The target was protein translation factor SUI1 homolog, from Liliopsida: MSDLDVQVPTAFDPFAEANAEDSGAGAGSKNYVHVRVQQRNGRKSLTTVQGLKKDYSYNKILKDLKKEFCCNGTVVQDPELGQVIQLQGDQRKNVATFLVQAGLAKKESIKIHGF

Starting nanobody, numbered sequentially along its chain: ELQLVESGGGLVQAGGSLTVSCAASGFTSAALIEGWSRQAPGKERELVAGINIVGGTYYADTVKGRFTISRDNAKNTLYLQMNSLKPEDTAMYYCARRAFIRGTDIAPWYWGQGTQVTVSG

Modelled complex:
């Protein structure tokens, strides 16, 4: 039996606490990550993710999301919003848990929209 | 079968440099977060450094500017380069990895057994 599978206390997560402090230390750091679901023509749902840090590689994030949740997706450039990740289907829960567990966003900074 | 094995610890003089390594095996999902912690005798374990999937890094204030975390995905190995070492850096150094369990949205933390770093002088 191995300790490799032991759950780690929440206070030890290096990015959960660092992201909280960075958010409080940065001027104009009131940025939210918005996760929305919407219906397209043709009835299939689309999940969009906007507001991740601009210096993150959205293509790398998308690649890992597609791999872990077996969904199609793309990164779209929006003139006002910047890069937006689009995923096929209602991926709201999967995206939110992924972003938190990967240290890409705090739980408190994620706003989930739609039903 | 999942293993994290630290190596590269040892005795080094103050002001010196050392690289510790963490070899990962048996993982099928990519690491979401990798990191290092340390524990000195009689003290609580403290977070030292972390790196996420987009290369974002975290360093404790006590090591900023002296320590560098990096990884080699081809070798599935995490590194901590420690420069300008001080006696207070003496500790057991543990690597950690957060990765999904296949087929779930749960990504627990995995830990190694540690490698001892001793800074004298």
């Amino acid at each position: 039996m191995s300790d490799l599978d032991v759950q780690v206390p929440t206070a030890f997560d290096p990015f959960a606490e660092a992201n909280a402090e960075d958010s409080g230390a940065g001027a104009g750091s009131k940025n939210y990550v918005h996760v929305r679901v919407q219906q397209r023509n043709g009835r299939k749902s689309l999940t969009t993710v906007q507001g991740l840090k601009k210096d993150y590689s959205y293509n790398k994030i998308l690649k890992d999301l597609k791999k872990e949740f077996c969904c199609n997706g793309t990164v779209v450039q929006d003139p006002e919003l910047g890069q937006v990740i689009q995923l096929q289907g209602d991926q709201r829960k999967n995206v939110a848990t992924f972003l938190v567990q990967a240290g890409l966003a705090k739980k408190e900074s994620i706003k989930i929209h739609g039903f | 079968e999942l293993q994290l094995v630290e190596s590269g610890g040892g005795l080094v003089q103050a002001g010196g440099s050392l690289t510790v390594s963490c070899a990962a095996s048996g993982f099928t999902s990519a690491a979401l977060i990798e990191g290092w912690s340390r524990q000195a005798p009689g003290k609580e374990r403290e977070l030292v450094a972390g790196i996420n999937i987009v290369g974002g890094t975290y360093y404790a204030d006590t090591v900023k500017g002296r320590f560098t975390i990096s990884r080699d995905n081809a070798k599935n190995t995490l590194y901590l380069q420690m420069n300008s070492l001080k006696p207070e850096d003496t500790a057991m150094y543990y690597c950690a990895r957060r990765a999904f369990i296949r087929g779930t949205d749960i990504a627990p933390w995995y830990w190694g057994q540690g490698t001892q770093v001793t800074v004298s002088g």

All structures and binding effects here were computed, and none was measured at the bench.

Round 1 made R98P in the nanobody's CDR3, and predicted binding was reduced. R98 had formed a salt bridge with target D13 and rested against Q101. With proline, the binder could not be placed reliably. Proline removes the charge and restricts the backbone, and either could have mattered.

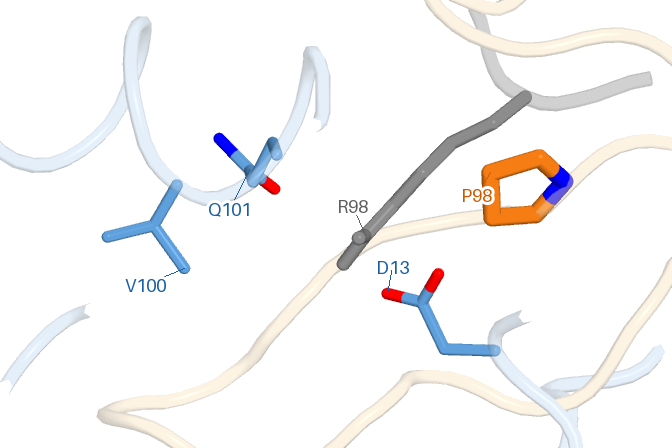
R98P laid onto the earlier pose near target D13 and Q101, with the old side chain gray, the new one orange and target residues blue. In every panel, a dashed line is a polar contact in that particular model; the text goes by what most predictions agree on, which may be fewer bonds.

Round 2 paired L32W with I33Q in CDR1 and ranked worse than the start. L32 had sat against target F98, Q101 and A102, and I33 against target F15. No dependable complex emerged. Extra bulk at 32 or polarity at 33 may have disturbed these largely nonpolar contacts.

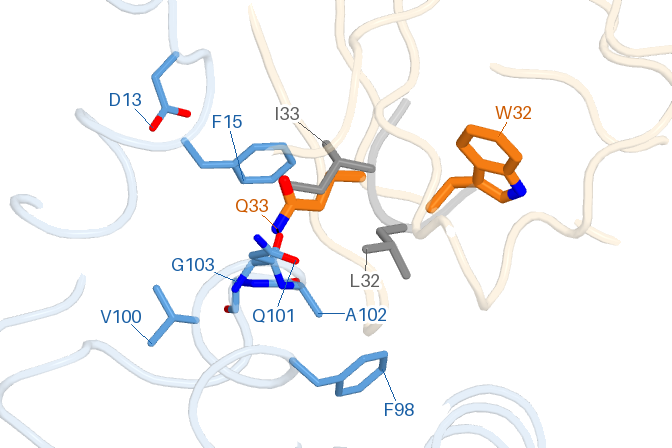
L32W and I33Q near target F15, F98, Q101 and A102.

In round 3, L32V with R98T left predicted binding essentially unchanged, so the start was retained. V32 kept target F98 and A102 but lost Q101, T98 made no lasting contact, and binder W111 left target F12. The salt bridge to target D13 thus appeared dispensable here.

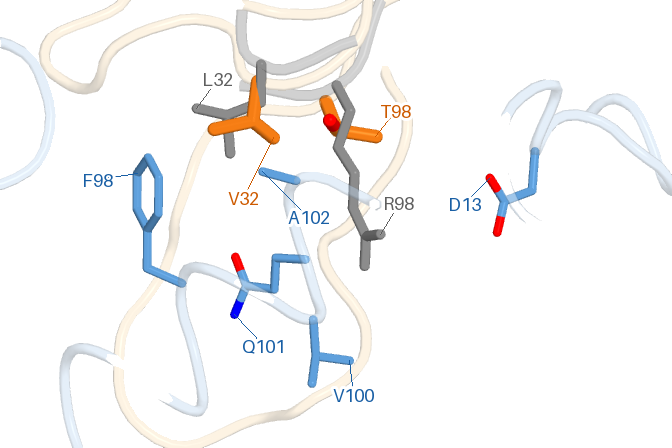
L32V and R98T near target D13, F98, Q101 and A102.

Round 4, F100N in CDR3, ranked level with the start and was not kept. The ring had lain against target E68, F69 and F98, whereas asparagine only grazed E68. The binder shifted and lost some contact with target F15, but its V54 reached target K60 and its R98 hydrogen-bonded to target Q101, perhaps compensating.

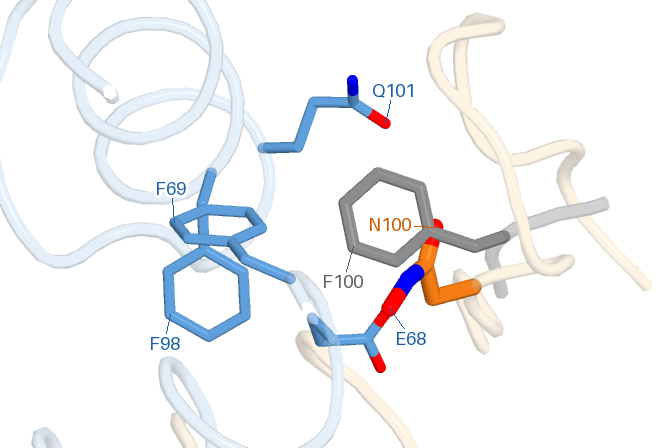
F100N near target E68, F69 and F98.

Round 5 combined I33F and R98K, with a neutral predicted effect, and neither was carried forward. F33 covered target P14 as well as F15. K98 lacked the salt bridge but touched target F15 and hydrogen-bonded to Q101. As the binder shifted, its N52 and Y58 came off target F15, so gains and losses may have cancelled.

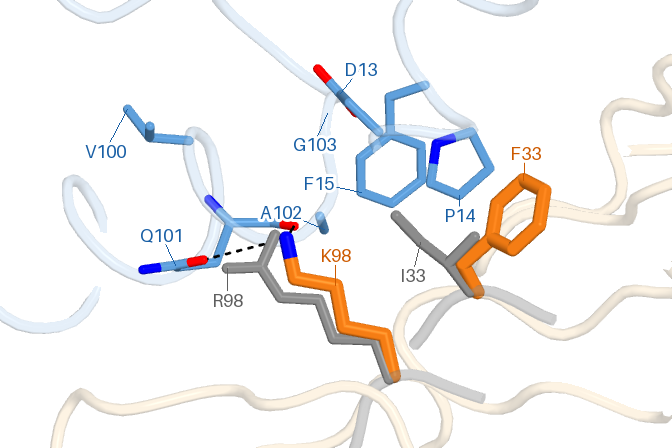
I33F and R98K near target D13, P14, F15 and Q101.

Round 6 introduced R98W and I106M in CDR3, and the modelled interaction got weaker. The binder's placement became uncertain. Since I106 had only brushed target Q101, the bulky ring replacing arginine beside target D13 was the likelier cause.

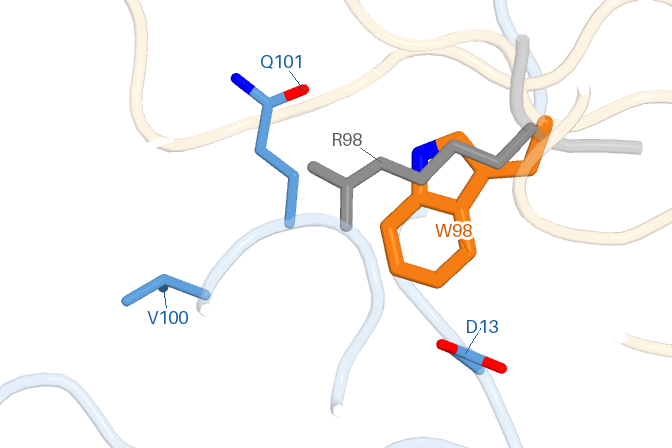
R98W near target D13, V100 and Q101.

Round 7, L32R with R98N, ranked worse than the start. It put a charge where leucine had met target F98 and A102, and removed the charge that had paired with target D13. With no trustworthy arrangement and two changes at once, the cause stayed open.

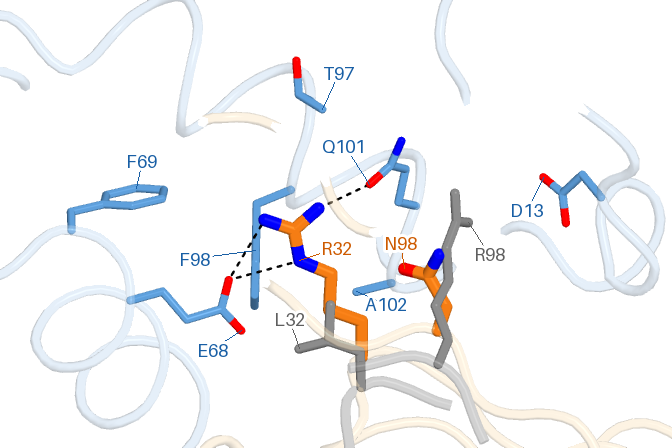
L32R and R98N near target D13, F98, Q101 and A102.

In round 8, I33E and Y110W had a negative predicted effect. Y110, in CDR3, had scarcely reached target D5, while I33 had leaned on target F15. The variant found no well-defined position, plausibly because a carboxylate is a poor partner for that nonpolar ring.

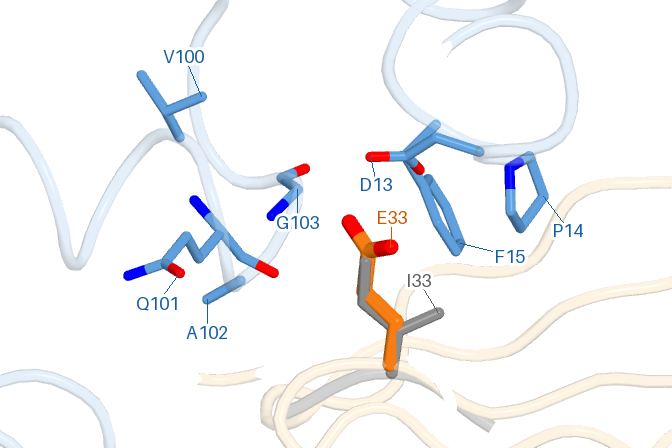
I33E laid onto the earlier pose near target D13, P14 and F15.

Round 9 tested R98F alone, which was predicted to weaken binding. No reliable complex was obtained. Given that threonine had been tolerated in round 3, the trouble was probably a rigid ring beside polar target D13 and Q101, more than the lost charge.

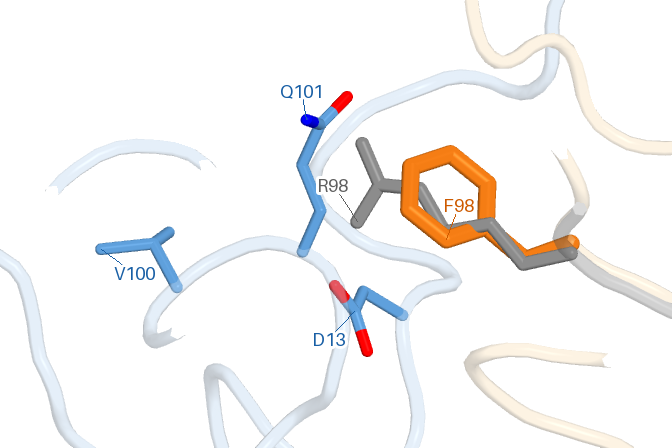
R98F laid onto the earlier pose near target D13, V100 and Q101.

Round 10 made D105L in CDR3, and predicted binding improved, making this the best design so far. Aspartate had offered a backbone hydrogen bond with target Q101. Leucine instead settled against target F69, K93 and T97, whose ring and side-chain carbons likely suited a nonpolar partner. Binder A30 also gained contact with target D64.

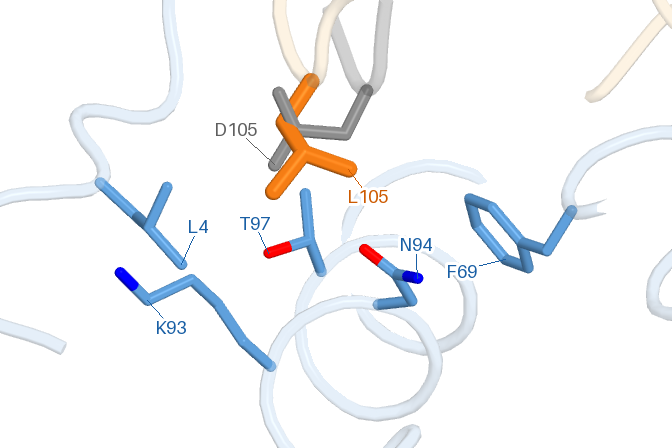
D105L near target F69, K93, N94 and T97.

Round 11 added R98K and W109F to that design; the modelled interaction got stronger, and both were kept. R98 had by then held only a hydrogen bond to target Q101. Lysine preserved it, pressed against Q101 and restored the salt bridge to target D13. At CDR3 position 109, the smaller ring kept target F12 and exchanged V8 for D13. This round could not divide the credit.

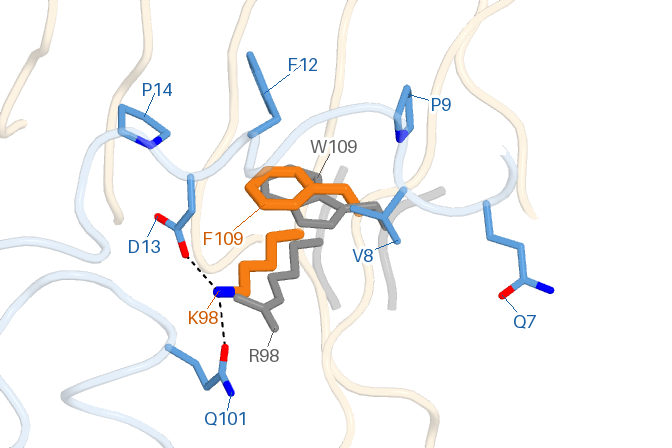
R98K and W109F near target V8, F12, D13 and Q101.

Round 12, I53V with Y59R in CDR2, ranked far worse than the best design so far. I53 had nestled against target F98, A102 and L104, while Y59 had no persistent partner. The variant could not be positioned with confidence. Trimming the isoleucine may have loosened hydrophobic packing, though an indirect effect of the arginine was also possible.

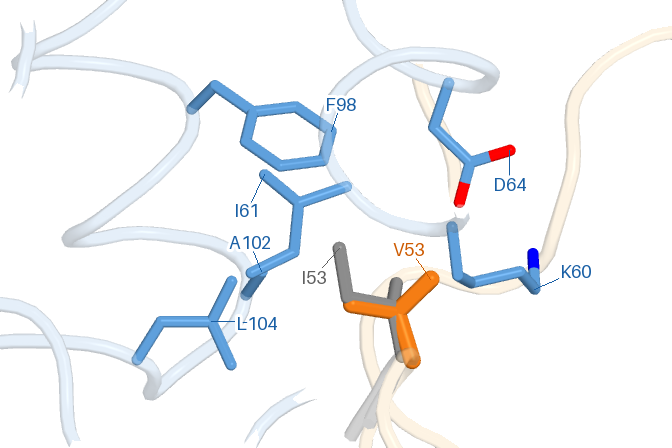
I53V near target I61, F98, A102 and L104.

In round 13, G56V in CDR2 was predicted to strengthen binding and was carried forward. Glycine had hardly met target F15, whereas valine packed against it, probably helping by covering more of the ring.

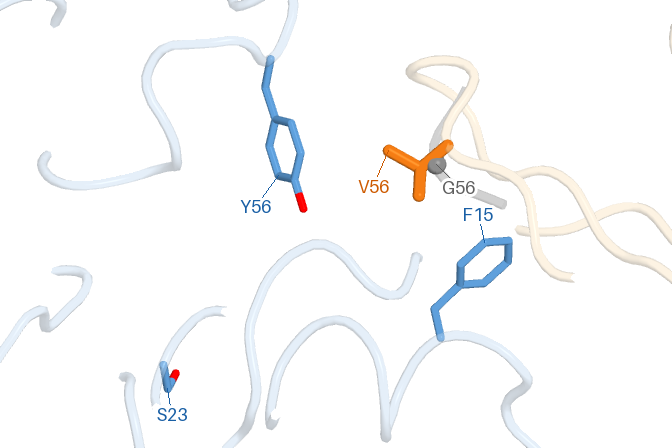
G56V near target F15, S23 and Y56.

Round 14 tried L32D with L105W, and predicted binding was sharply reduced. The nanobody docked differently. D32 left target F98, Q101 and A102 to hydrogen-bond with S57 and N59. W105 abandoned the patch around target F69 for one including Y56, I61, F98 and L104. The original arrangement apparently could not accommodate the charge, the larger ring, or both.

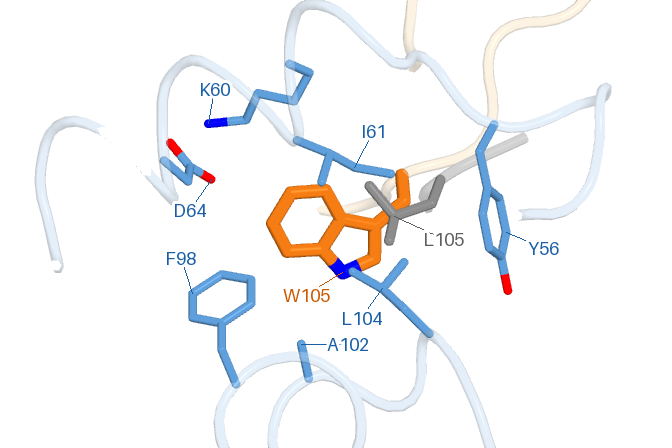
L105W near target Y56, I61, F98 and L104, with the old binder laid onto the new pose.

Round 15 made the reversal F109W, which ranked worse. Phenylalanine had contacted target F12, and tryptophan added A11 and D13, so local contacts did not explain the drop. Among mixed changes elsewhere, binder S29 lost its hydrogen bond to target E68. The result suggested that F109 had contributed to the gain in round 11.

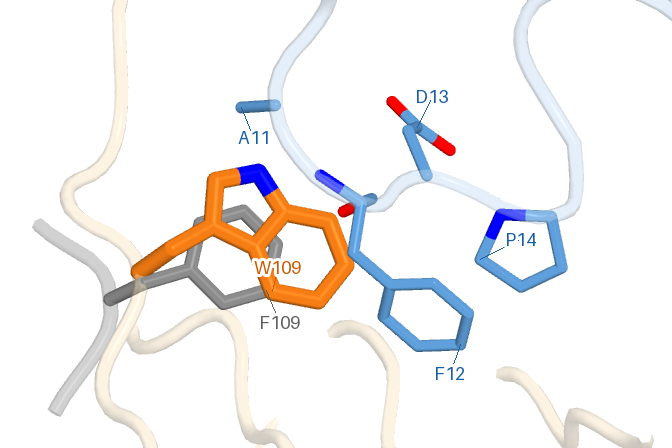
F109W near target A11, F12 and D13.

Round 16 coupled G50I in CDR2 with F109W, and the predicted effect was negative. I50 lay against target P14 and F15, where glycine had just skimmed F15, but the binder shifted and its residue 109 moved from target F12 to P9. Binder S29 again lost target E68. As F109W had ranked worse alone, the effect of G50I remained unclear.

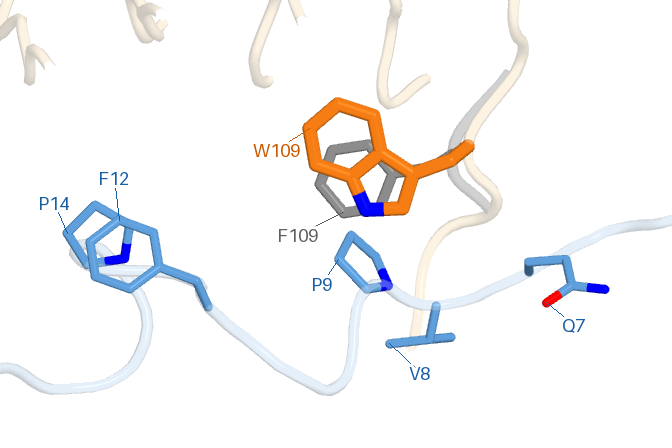
F109W near target V8, P9 and F12.

Round 17 brought in A30V in CDR1 and P108R in CDR3, ranked better, and became the best design so far. V30 kept alanine's contact with target D64 and backbone hydrogen bond with E68, and added packing against K67, E68 and F98. R108 only grazed target Q7, where proline had no stable contact. Binder I53 also gained target D64, and binder W111 gained target V8. Valine seemed the likelier contributor, but was not tested alone.

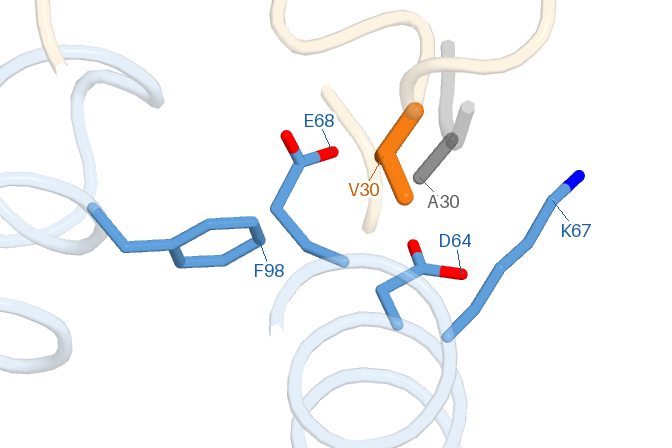
A30V near target D64, K67, E68 and F98.

In round 18, L32T with I33H made the modelled interaction much weaker. T32 retained target A102 but lost F98 and Q101. H33 kept target F15 and A102 and added a hydrogen bond to N19. The binder shifted, pulling its I53 off target I61 and D64. The new polar bond apparently did not repay the lost packing.

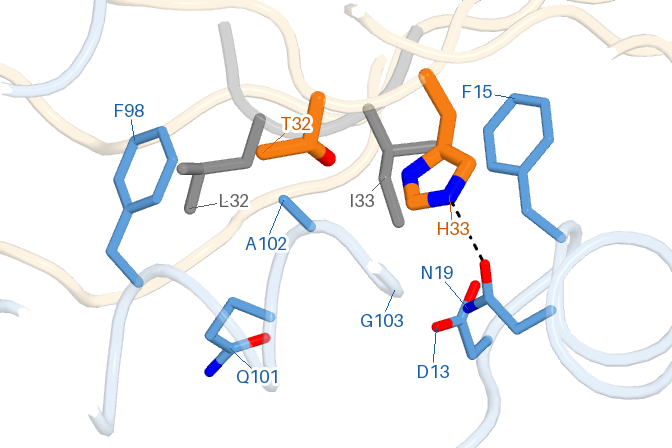
L32T and I33H near target F15, N19, F98, Q101 and A102.

The best design overall came from round 17, carried A30V, G56V, R98K, D105L, P108R and W109F, and ranked far better than the start: ELQLVESGGGLVQAGGSLTVSCAASGFTSVALIEGWSRQAPGKERELVAGINIVGVTYYADTVKGRFTISRDNAKNTLYLQMNSLKPEDTAMYYCARKAFIRGTLIARFYWGQGTQVTVSG

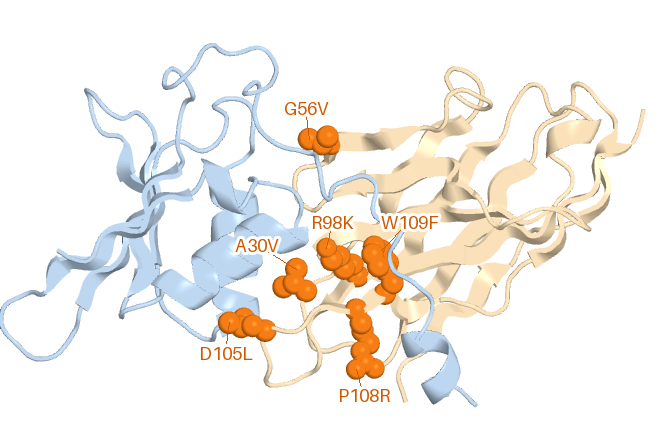
The final complex, with the target pale blue, the binder pale orange and side chains that differ from the start as orange spheres.

Against this target, the predictions favored nonpolar coverage of two surfaces. On the helical face, binder V30, L32, I53 and F100 surrounded target F98, binder I53 and V54 covered target I61 and L104, and binder L105 met target F69, K93 and T97. Along the target's loop, binder I33, N52, V56 and Y58 gathered around target F15, while framework R45, L47 and W111 met target F12. The clearest preferences were leucine over aspartate at 105, valine over glycine at 56, and phenylalanine over tryptophan at 109. Lysine at 98 supplied polar links to target D13 and Q101, although neither that charge nor the ring at 100 appeared essential in the starting design.

The predictions disfavored proline or aromatic rings at 98, and every variant with a polar or charged residue at 32 or 33, tryptophan at 32 or 105, or a shorter side chain at 53, though these latter mutations always came in pairs. Overall they favored medium-sized hydrophobic side chains that extended the packing while leaving the nanobody in place.